# Mutations in a minibinder against a VOC domain-containing protein

The target was a VOC domain-containing protein from Verrucomicrobiae.

Target sequence: MQEFNHVGIPTTFEREGETYLEDAKLYITDFANHPYKIEWLRFEEDSPMPEILKTTAHVAYMVDDLEKAMEGKQTLLEPFEPMEGLRVAFILDDGAPVEFMQEI

Starting binder sequence: SGALRMKYVLIMYAVRELIEMVKSNDLNEDIVEEEIKNIDRLLKEDGEGEIILELIKDNAGKSYEELVEILTDFVEKIMREKGWIDDDDDDN

Predicted starting complex, target first:
């Protein structure tokens, strides 16, 4: 199963309700309460996140099996857990960043 | 432990960027310095990013995959020494 979840859009504009991810030097907003499922991403200048994520919107999909979804794809970021109960990874599809998300 | 997994992934992303630059003989000093600073910040250790770069240069004749394995072992060793990952988690 592969189900659309949200779109992540980089921004320099500060918004209410941001959560800070210290290791990523990145502020994110809650896409679940957004009418169009937008997750705003505001990167600090020296964020260690891949440059493509700082400049290009990404689409995110829920999947049943993260490793299977990633098979044969170009990995951008290996699986990690941005919050409890969730594993994510990023790939590049012909240069476009795509996020896969698996509940655990 | 999920926060430590994010640290690990971001550290290894920086390491892979350094490997690519060394193997392509295309070192941008500003980007290298930034990656070293990110590695040191994420590890909470000064000087480890420089050691990592030297390890890559000393082993530049090895394949990309071999370098990733060497640096993975090095990074995991540091994280174990700091008590961030358990020796049991590396078990078999």
């Amino acid at each position: 199963m592969q189900e659309f979840n949200h779109v992540g859009i980089p921004t320099t504009f500060e918004r209410e309700g941001e959560t800070y991810l210290e290791d990523a030097k990145l502020y994110i907003t809650d896409f679940a309460n957004h009418p169009y499922k937008i997750e705003w991403l505001r990167f600090e200048e020296d964020s260690p996140m891949p440059e493509i994520l700082k400049t290009t919107a990404h689409v995110a999909y829920m999947v049943d099996d993260l490793e299977k979804a990633m098979e044969g794809k170009q990995t951008l970021l290996e699986p990690f857990e941005p919050m409890e109960g969730l594993r994510v990874a990023f790939i590049l599809d012909d240069g476009a960043p795509v996020e896969f998300m698996q509940e655990i | 432990s999920g926060a430590l997994r994010m640290k690990y992934v971001l550290i290894m992303y920086a390491v892979r960027e350094l490997i690519e630059m060394v193997k392509s003989n295309d070192l941008n000093e500003d980007i290298v310095e930034e990656e070293i600073k990110n590695i040191d910040r994420l590890l909470k250790e000064d000087g480890e990013g420089e050691i990592i770069l030297e390890l890559i240069k000393d082993n530049a004749g090895k394949s990309y995959e071999e370098l990733v394995e060497i640096l993975t072992d090095f990074v995991e060793k540091i994280m174990r020494e700091k008590g961030w990952i358990d020796d049991d988690d590396d078990d078999n």

All structures and effects on binding described here were computed, and none was measured.

## L10W

The starting binder served as the first template. The mutation L10W replaced a leucine in its first helix that lay against Asp23, Ala24, Pro48 and Met49 of the target. Predicted affinity fell sharply, and the mutant could not be placed on the target with confidence. The indole ring was probably too large for the space that leucine had filled.

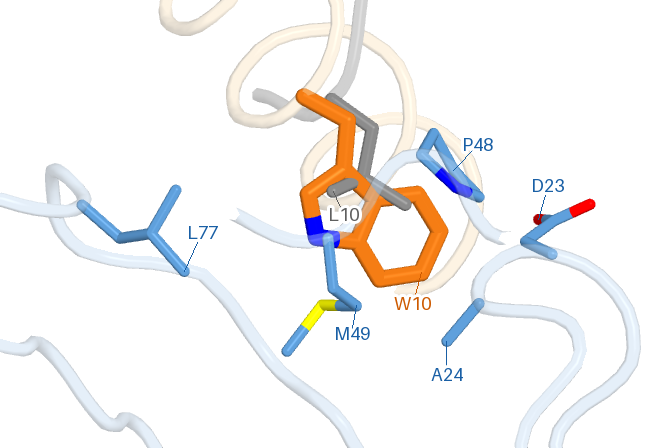
L10W near target Asp23, Ala24, Pro48, Met49 and Leu77, with the old side chain gray, the new one orange and target residues blue. Dashes in these pictures mark polar contacts in a single prediction; a bond that most other predictions lack is treated as absent in the text.

## M6I

M6I altered a first-helix methionine that rested on the target's Phe80 and Pro82. Predicted affinity was essentially unchanged, and the template stayed. Ile6 kept Phe80 but lost Pro82, while the binder's second helix gained contacts with target Glu22 and Asp46. A shorter, branched hydrophobic residue was evidently tolerated.

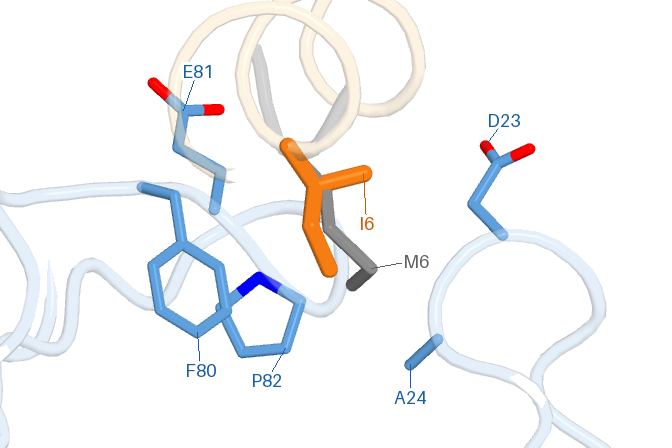
M6I beside target Asp23, Ala24, Phe80, Glu81 and Pro82.

## L42A

In the binder's second helix, L42A shortened a side chain that touched target Asp23 and Pro48. The modelled interface was about as good as before, and the mutation was not retained. Ala42 made no persistent contact, which suggested that the leucine had contributed little.

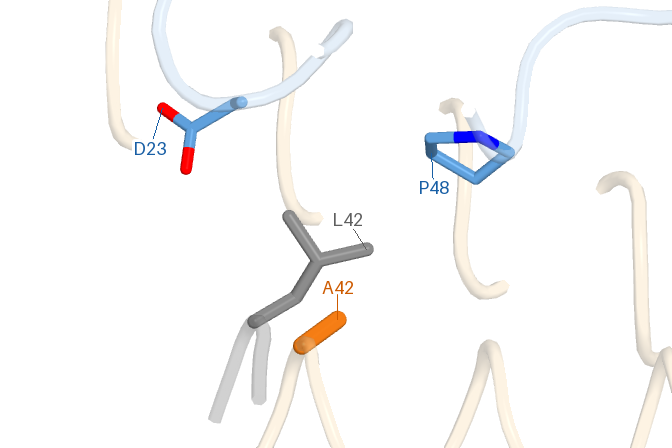
L42A with Asp23 and Pro48 of the target.

## M6R and N38R

This mutant put arginine in place of both Met6, which met target Phe80 and Pro82, and second-helix Asn38, which met target Pro48. The modelled interface deteriorated severely. No reliable binding arrangement emerged. Each mutation brought a long, charged side chain to a largely nonpolar surface, and either or both could have been responsible.

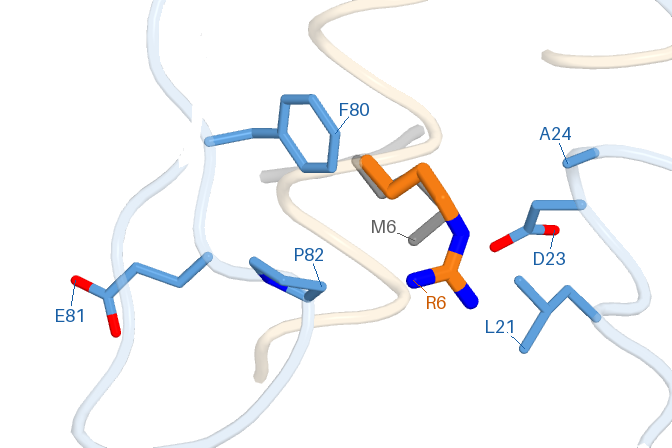
M6R among target Leu21, Asp23, Ala24, Phe80, Glu81 and Pro82.

## L10E and R41M

L10E changed the leucine next to target Asp23, Ala24, Pro48 and Met49. R41M removed a second-helix arginine that hydrogen-bonded to the Asp23 backbone and lay against the target's similarly charged Lys25. The mutant was predicted to bind far more weakly, and its position was uncertain. A carboxylate among nonpolar groups and close to Asp23 was a plausible cause, although the two mutations were not separated.

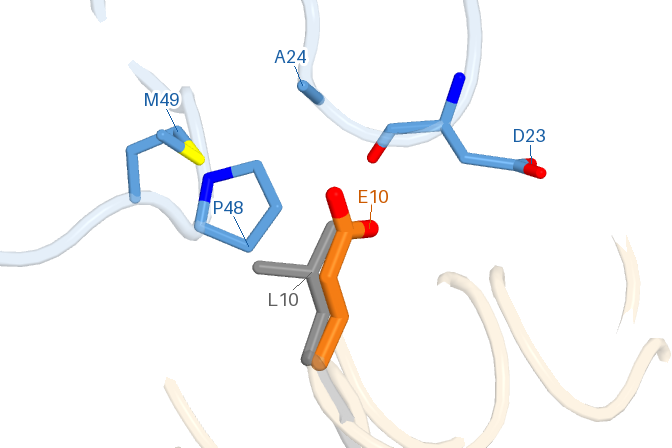
L10E, superimposed on the template's pose, with target Asp23, Ala24, Pro48 and Met49.

## M12R

Met12, in the binder's first helix, had no lasting contact with the target. With M12R, predicted affinity rose, and this mutant became the template. Arg12 formed a salt bridge with target Glu78, already the partner of binder Arg16, and Arg16 gained a hydrogen bond to the backbone of target Leu76. The gain probably came from giving an unused position the length and charge to reach a nearby carboxylate.

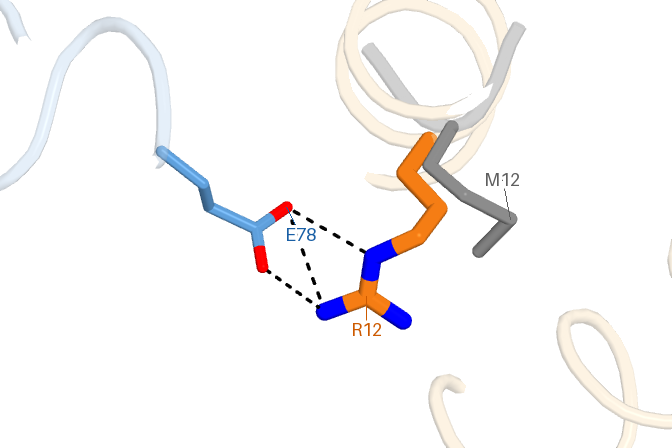
M12R and the target's Glu78.

## L10K and R12K

In the new template, Leu10 contacted target Ala24, Pro48, Met49 and Leu77, and Arg12 paired with Glu78. L10K and R12K turned both into lysine. Predicted affinity decreased steeply, with no dependable placement of the binder. R12K preserved the positive charge, whereas L10K introduced one into a hydrophobic patch, making it the likelier, though unproven, cause.

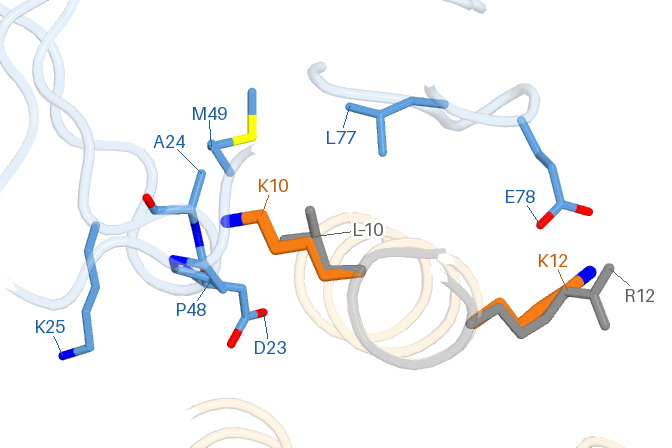
L10K and R12K, overlaid on the template's pose, with target Asp23, Ala24, Lys25, Pro48, Met49, Leu77 and Glu78.

## A3H and R41N

A3H and R41N replaced two marginal binder residues: Ala3, in the first helix, grazed target Asp23, and Arg41 now only brushed Asp46. Predicted affinity held level, so the template was kept. His3 hydrogen-bonded to Asp23, while Asn41 remained peripheral. Binder Arg5 and Arg16 lost their hydrogen bonds to the backbone of target Pro79 and Leu76, respectively, perhaps offsetting the new bond.

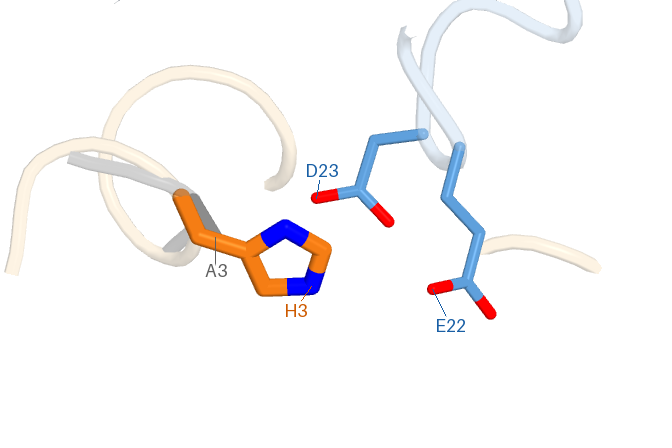
A3H near target Glu22 and Asp23.

## V9M

V9M lengthened a first-helix valine seated against Leu77, Glu78 and Phe80 of the target. The modelled interface deteriorated. Met9 retained Leu77 and Phe80 but not Glu78. Binder Arg5 left target Pro79 and Phe80 for a salt bridge with Glu81, and binder Leu10 lost Met49. The longer side chain seemed to disturb how the helix sat against this loop.

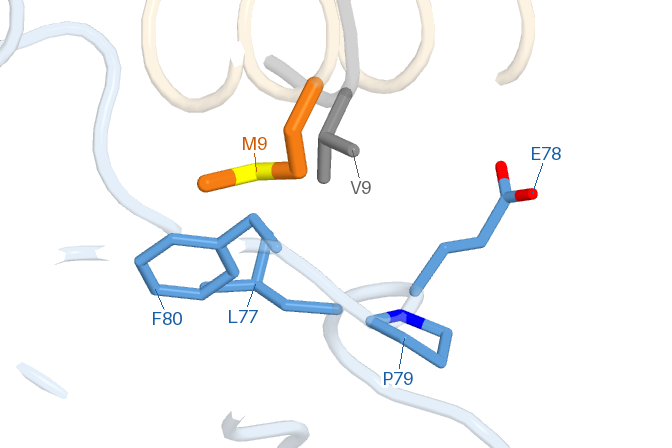
V9M against target Leu77, Glu78, Pro79 and Phe80.

## Y13F

Y13F removed the hydroxyl from a first-helix tyrosine that leaned on target Pro50 and Leu77. Predicted affinity hardly moved, and the tyrosine stayed in the template. Phe13 kept both contacts, suggesting that the ring did the work. A new salt bridge between binder Arg41 and target Asp46 brought no evident net gain.

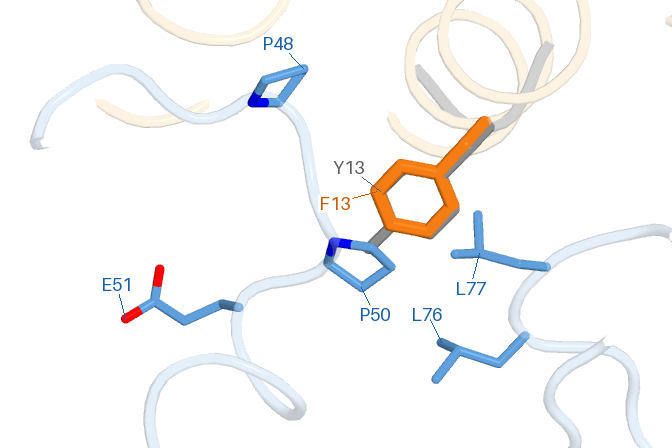
Y13F with target Pro48, Pro50, Glu51, Leu76 and Leu77.

## G2R and A3S

At the start of the first helix, G2R and A3S replaced residues that only skimmed target Glu81 and Asp23, respectively. The mutant was predicted to bind more tightly and was adopted as the template. Arg2 lay along target Glu81, Met83 and Glu84, and Ser3 hydrogen-bonded to Asp23. Arginine probably suited this acidic loop in both reach and charge, but neither mutation was tested alone, so the credit belonged to the pair.

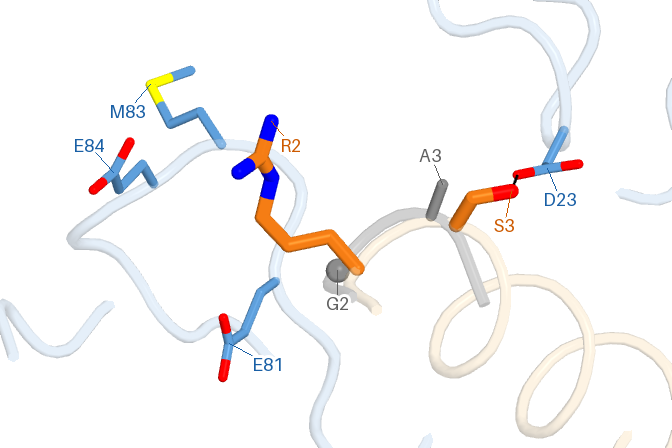
G2R and A3S with target Asp23, Glu81, Met83 and Glu84.

## N38H and R41Y

N38H and R41Y placed rings on the second helix, where Asn38 touched target Pro48 and Arg41 scarcely reached Asp46. The modelled interface neither improved nor deteriorated appreciably, and the template stood. His38 met target Ser47 and Pro48 and hydrogen-bonded to the backbone of Asp46 and Ser47. Tyr41 bonded to the Glu22 backbone and rested on Asp23 and Lys25. Why these added contacts yielded no gain was unclear.

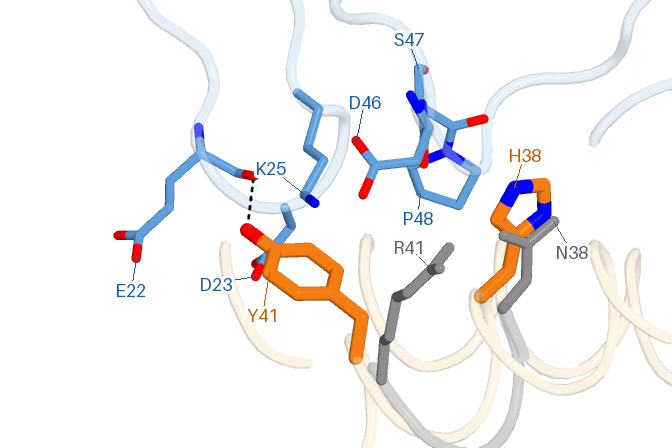
N38H and R41Y with target Glu22, Asp23, Lys25, Asp46, Ser47 and Pro48.

## V9A and L18M

V9A trimmed the valine adjoining target Leu77, Glu78 and Phe80, and L18M changed a first-helix leucine with no stable target contact. Predicted affinity fell. Ala9 reached only Phe80, binder Arg5 lost its hydrogen bond to target Pro79, and Met18 stayed clear of the target. Lost packing at position 9 was the simplest explanation, although an effect of Met18 within the binder could not be excluded.

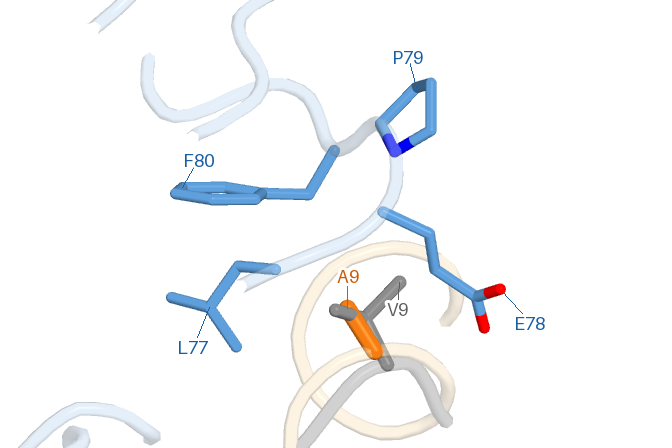
V9A beside target Leu77, Glu78, Pro79 and Phe80.

## M6F and R41Y

By this stage binder Met6 contacted target Asp23, Ala24, Phe80 and Pro82, while Arg41 still only grazed Asp46. Combining M6F with R41Y left predicted affinity much as it was, and neither was carried forward. Phe6 exchanged Pro82 for Met49, and Tyr41 bonded to the Glu22 backbone and touched Asp23, Lys25 and Pro48. Both positions apparently had room for an aromatic ring.

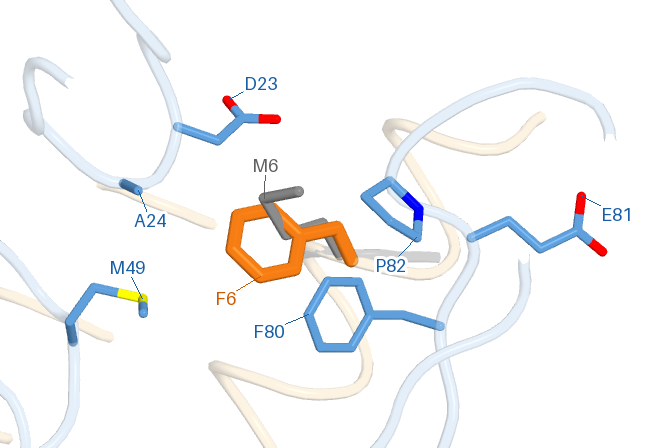
M6F among target Asp23, Ala24, Met49, Phe80, Glu81 and Pro82.

## V9Y

V9Y substituted tyrosine for the valine that fitted against target Leu77, Glu78 and Phe80. A large decrease in predicted affinity followed. Tyr9 touched only Glu78. Binder Arg5 again abandoned Pro79 and Phe80 for Glu81, and binder Arg2 lost Glu81. With methionine and alanine also having fared poorly, the site appeared to select for size and shape, with valine the best fit of those tried.

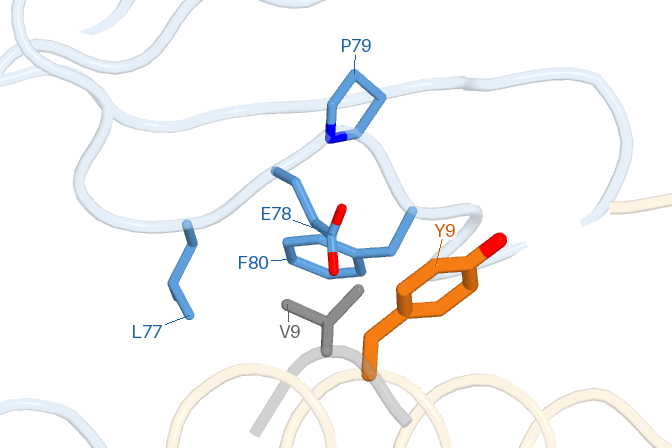
V9Y with target Leu77, Glu78, Pro79 and Phe80.

## R5Q and M6F

R5Q replaced the first-helix arginine that lay on target Phe80 and hydrogen-bonded to the Pro79 backbone. It was paired with M6F, at the methionine touching target Asp23, Ala24, Phe80 and Pro82. The mutant was predicted to bind about as tightly as the template, which was retained. Gln5 kept Phe80 and bonded to the Glu81 backbone instead, while Phe6 again traded Pro82 for Met49. A positive charge at position 5 thus seemed dispensable.

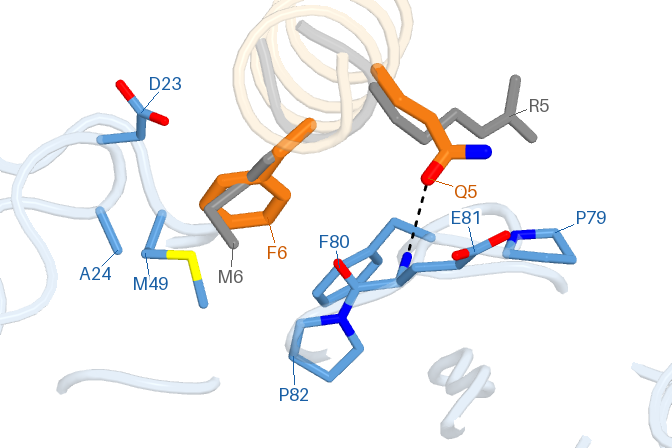
R5Q and M6F with target Asp23, Ala24, Met49, Pro79, Phe80, Glu81 and Pro82.

## D30A

D30A removed a carboxylate from the binder's second helix, at a position that made no regular contact with the target. Predicted affinity showed no real change, and the mutation was set aside. Ala30 was likewise out of contact, as expected for a position away from the interface.

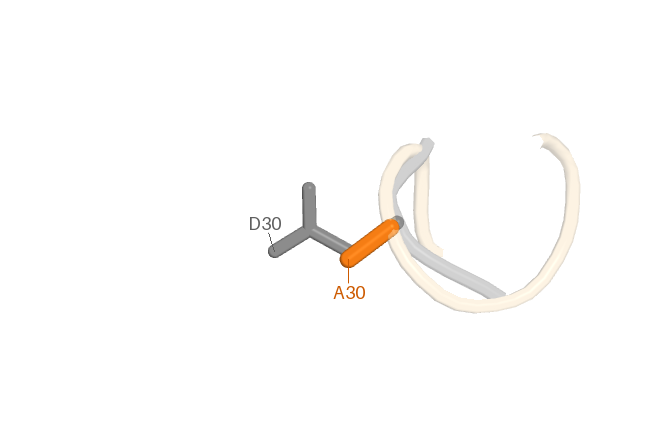
D30A, with no target residue near enough to be drawn.

## R5K and M6F

R5K put lysine in place of the arginine engaging target Pro79 and Phe80, and M6F again replaced the methionine next to Asp23, Ala24, Phe80 and Pro82. Predicted affinity decreased. Lys5 touched Phe80 but made no backbone hydrogen bond, and Phe6 met Ala24, Met49 and Phe80. Because Phe6 had been tolerated alongside either Arg5 or Gln5, the lysine was implicated, possibly through that missing bond.

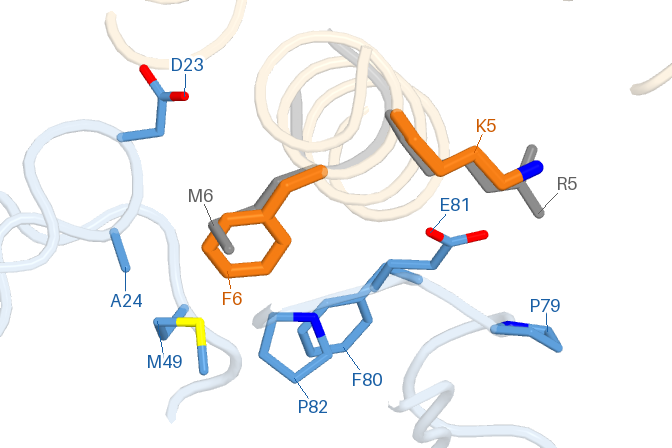
R5K and M6F with target Asp23, Ala24, Met49, Pro79, Phe80, Glu81 and Pro82.

## The final design

The best design carried G2R, A3S and M12R. Its interface was modelled with confidence, and it was predicted to bind more tightly than the starting binder.

Final sequence: SRSLRMKYVLIRYAVRELIEMVKSNDLNEDIVEEEIKNIDRLLKEDGEGEIILELIKDNAGKSYEELVEILTDFVEKIMREKGWIDDDDDDN

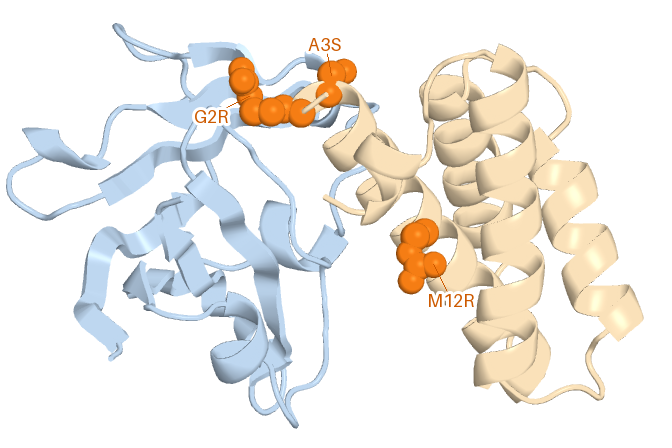
The final complex, with the target pale blue, the binder pale orange and the side chains that differ from the start as orange spheres.

## What the target wants from a binder

The predictions favored an interface carried by the binder's first helix, with a closely fitted hydrophobic center. Val9 suited the target's Leu77, Glu78 and Phe80, and Leu10 suited Pro48 and Met49. Position 6, beside target Phe80, accepted methionine, isoleucine or phenylalanine, and position 13, on target Pro50 and Leu77, accepted tyrosine or phenylalanine.

Around this center, they favored basic and polar side chains facing the target's acidic residues. Arg12 joined Arg16 at Glu78, the Arg2 and Ser3 pair engaged the loop from Glu81 to Glu84 and Asp23, and Lys7 kept its original salt bridge with Asp23. Position 5 did best with arginine or glutamine, each able to rest on Phe80 and hydrogen-bond to the target backbone. Extra contacts from the second helix brought no predicted gain.

The changes to avoid, by these predictions, were bulkier residues at positions 9 and 10. On the less certain evidence of double mutants, they also included alanine at 9, a charge at 10, lysine at 5, and arginine at 6 and 38 together.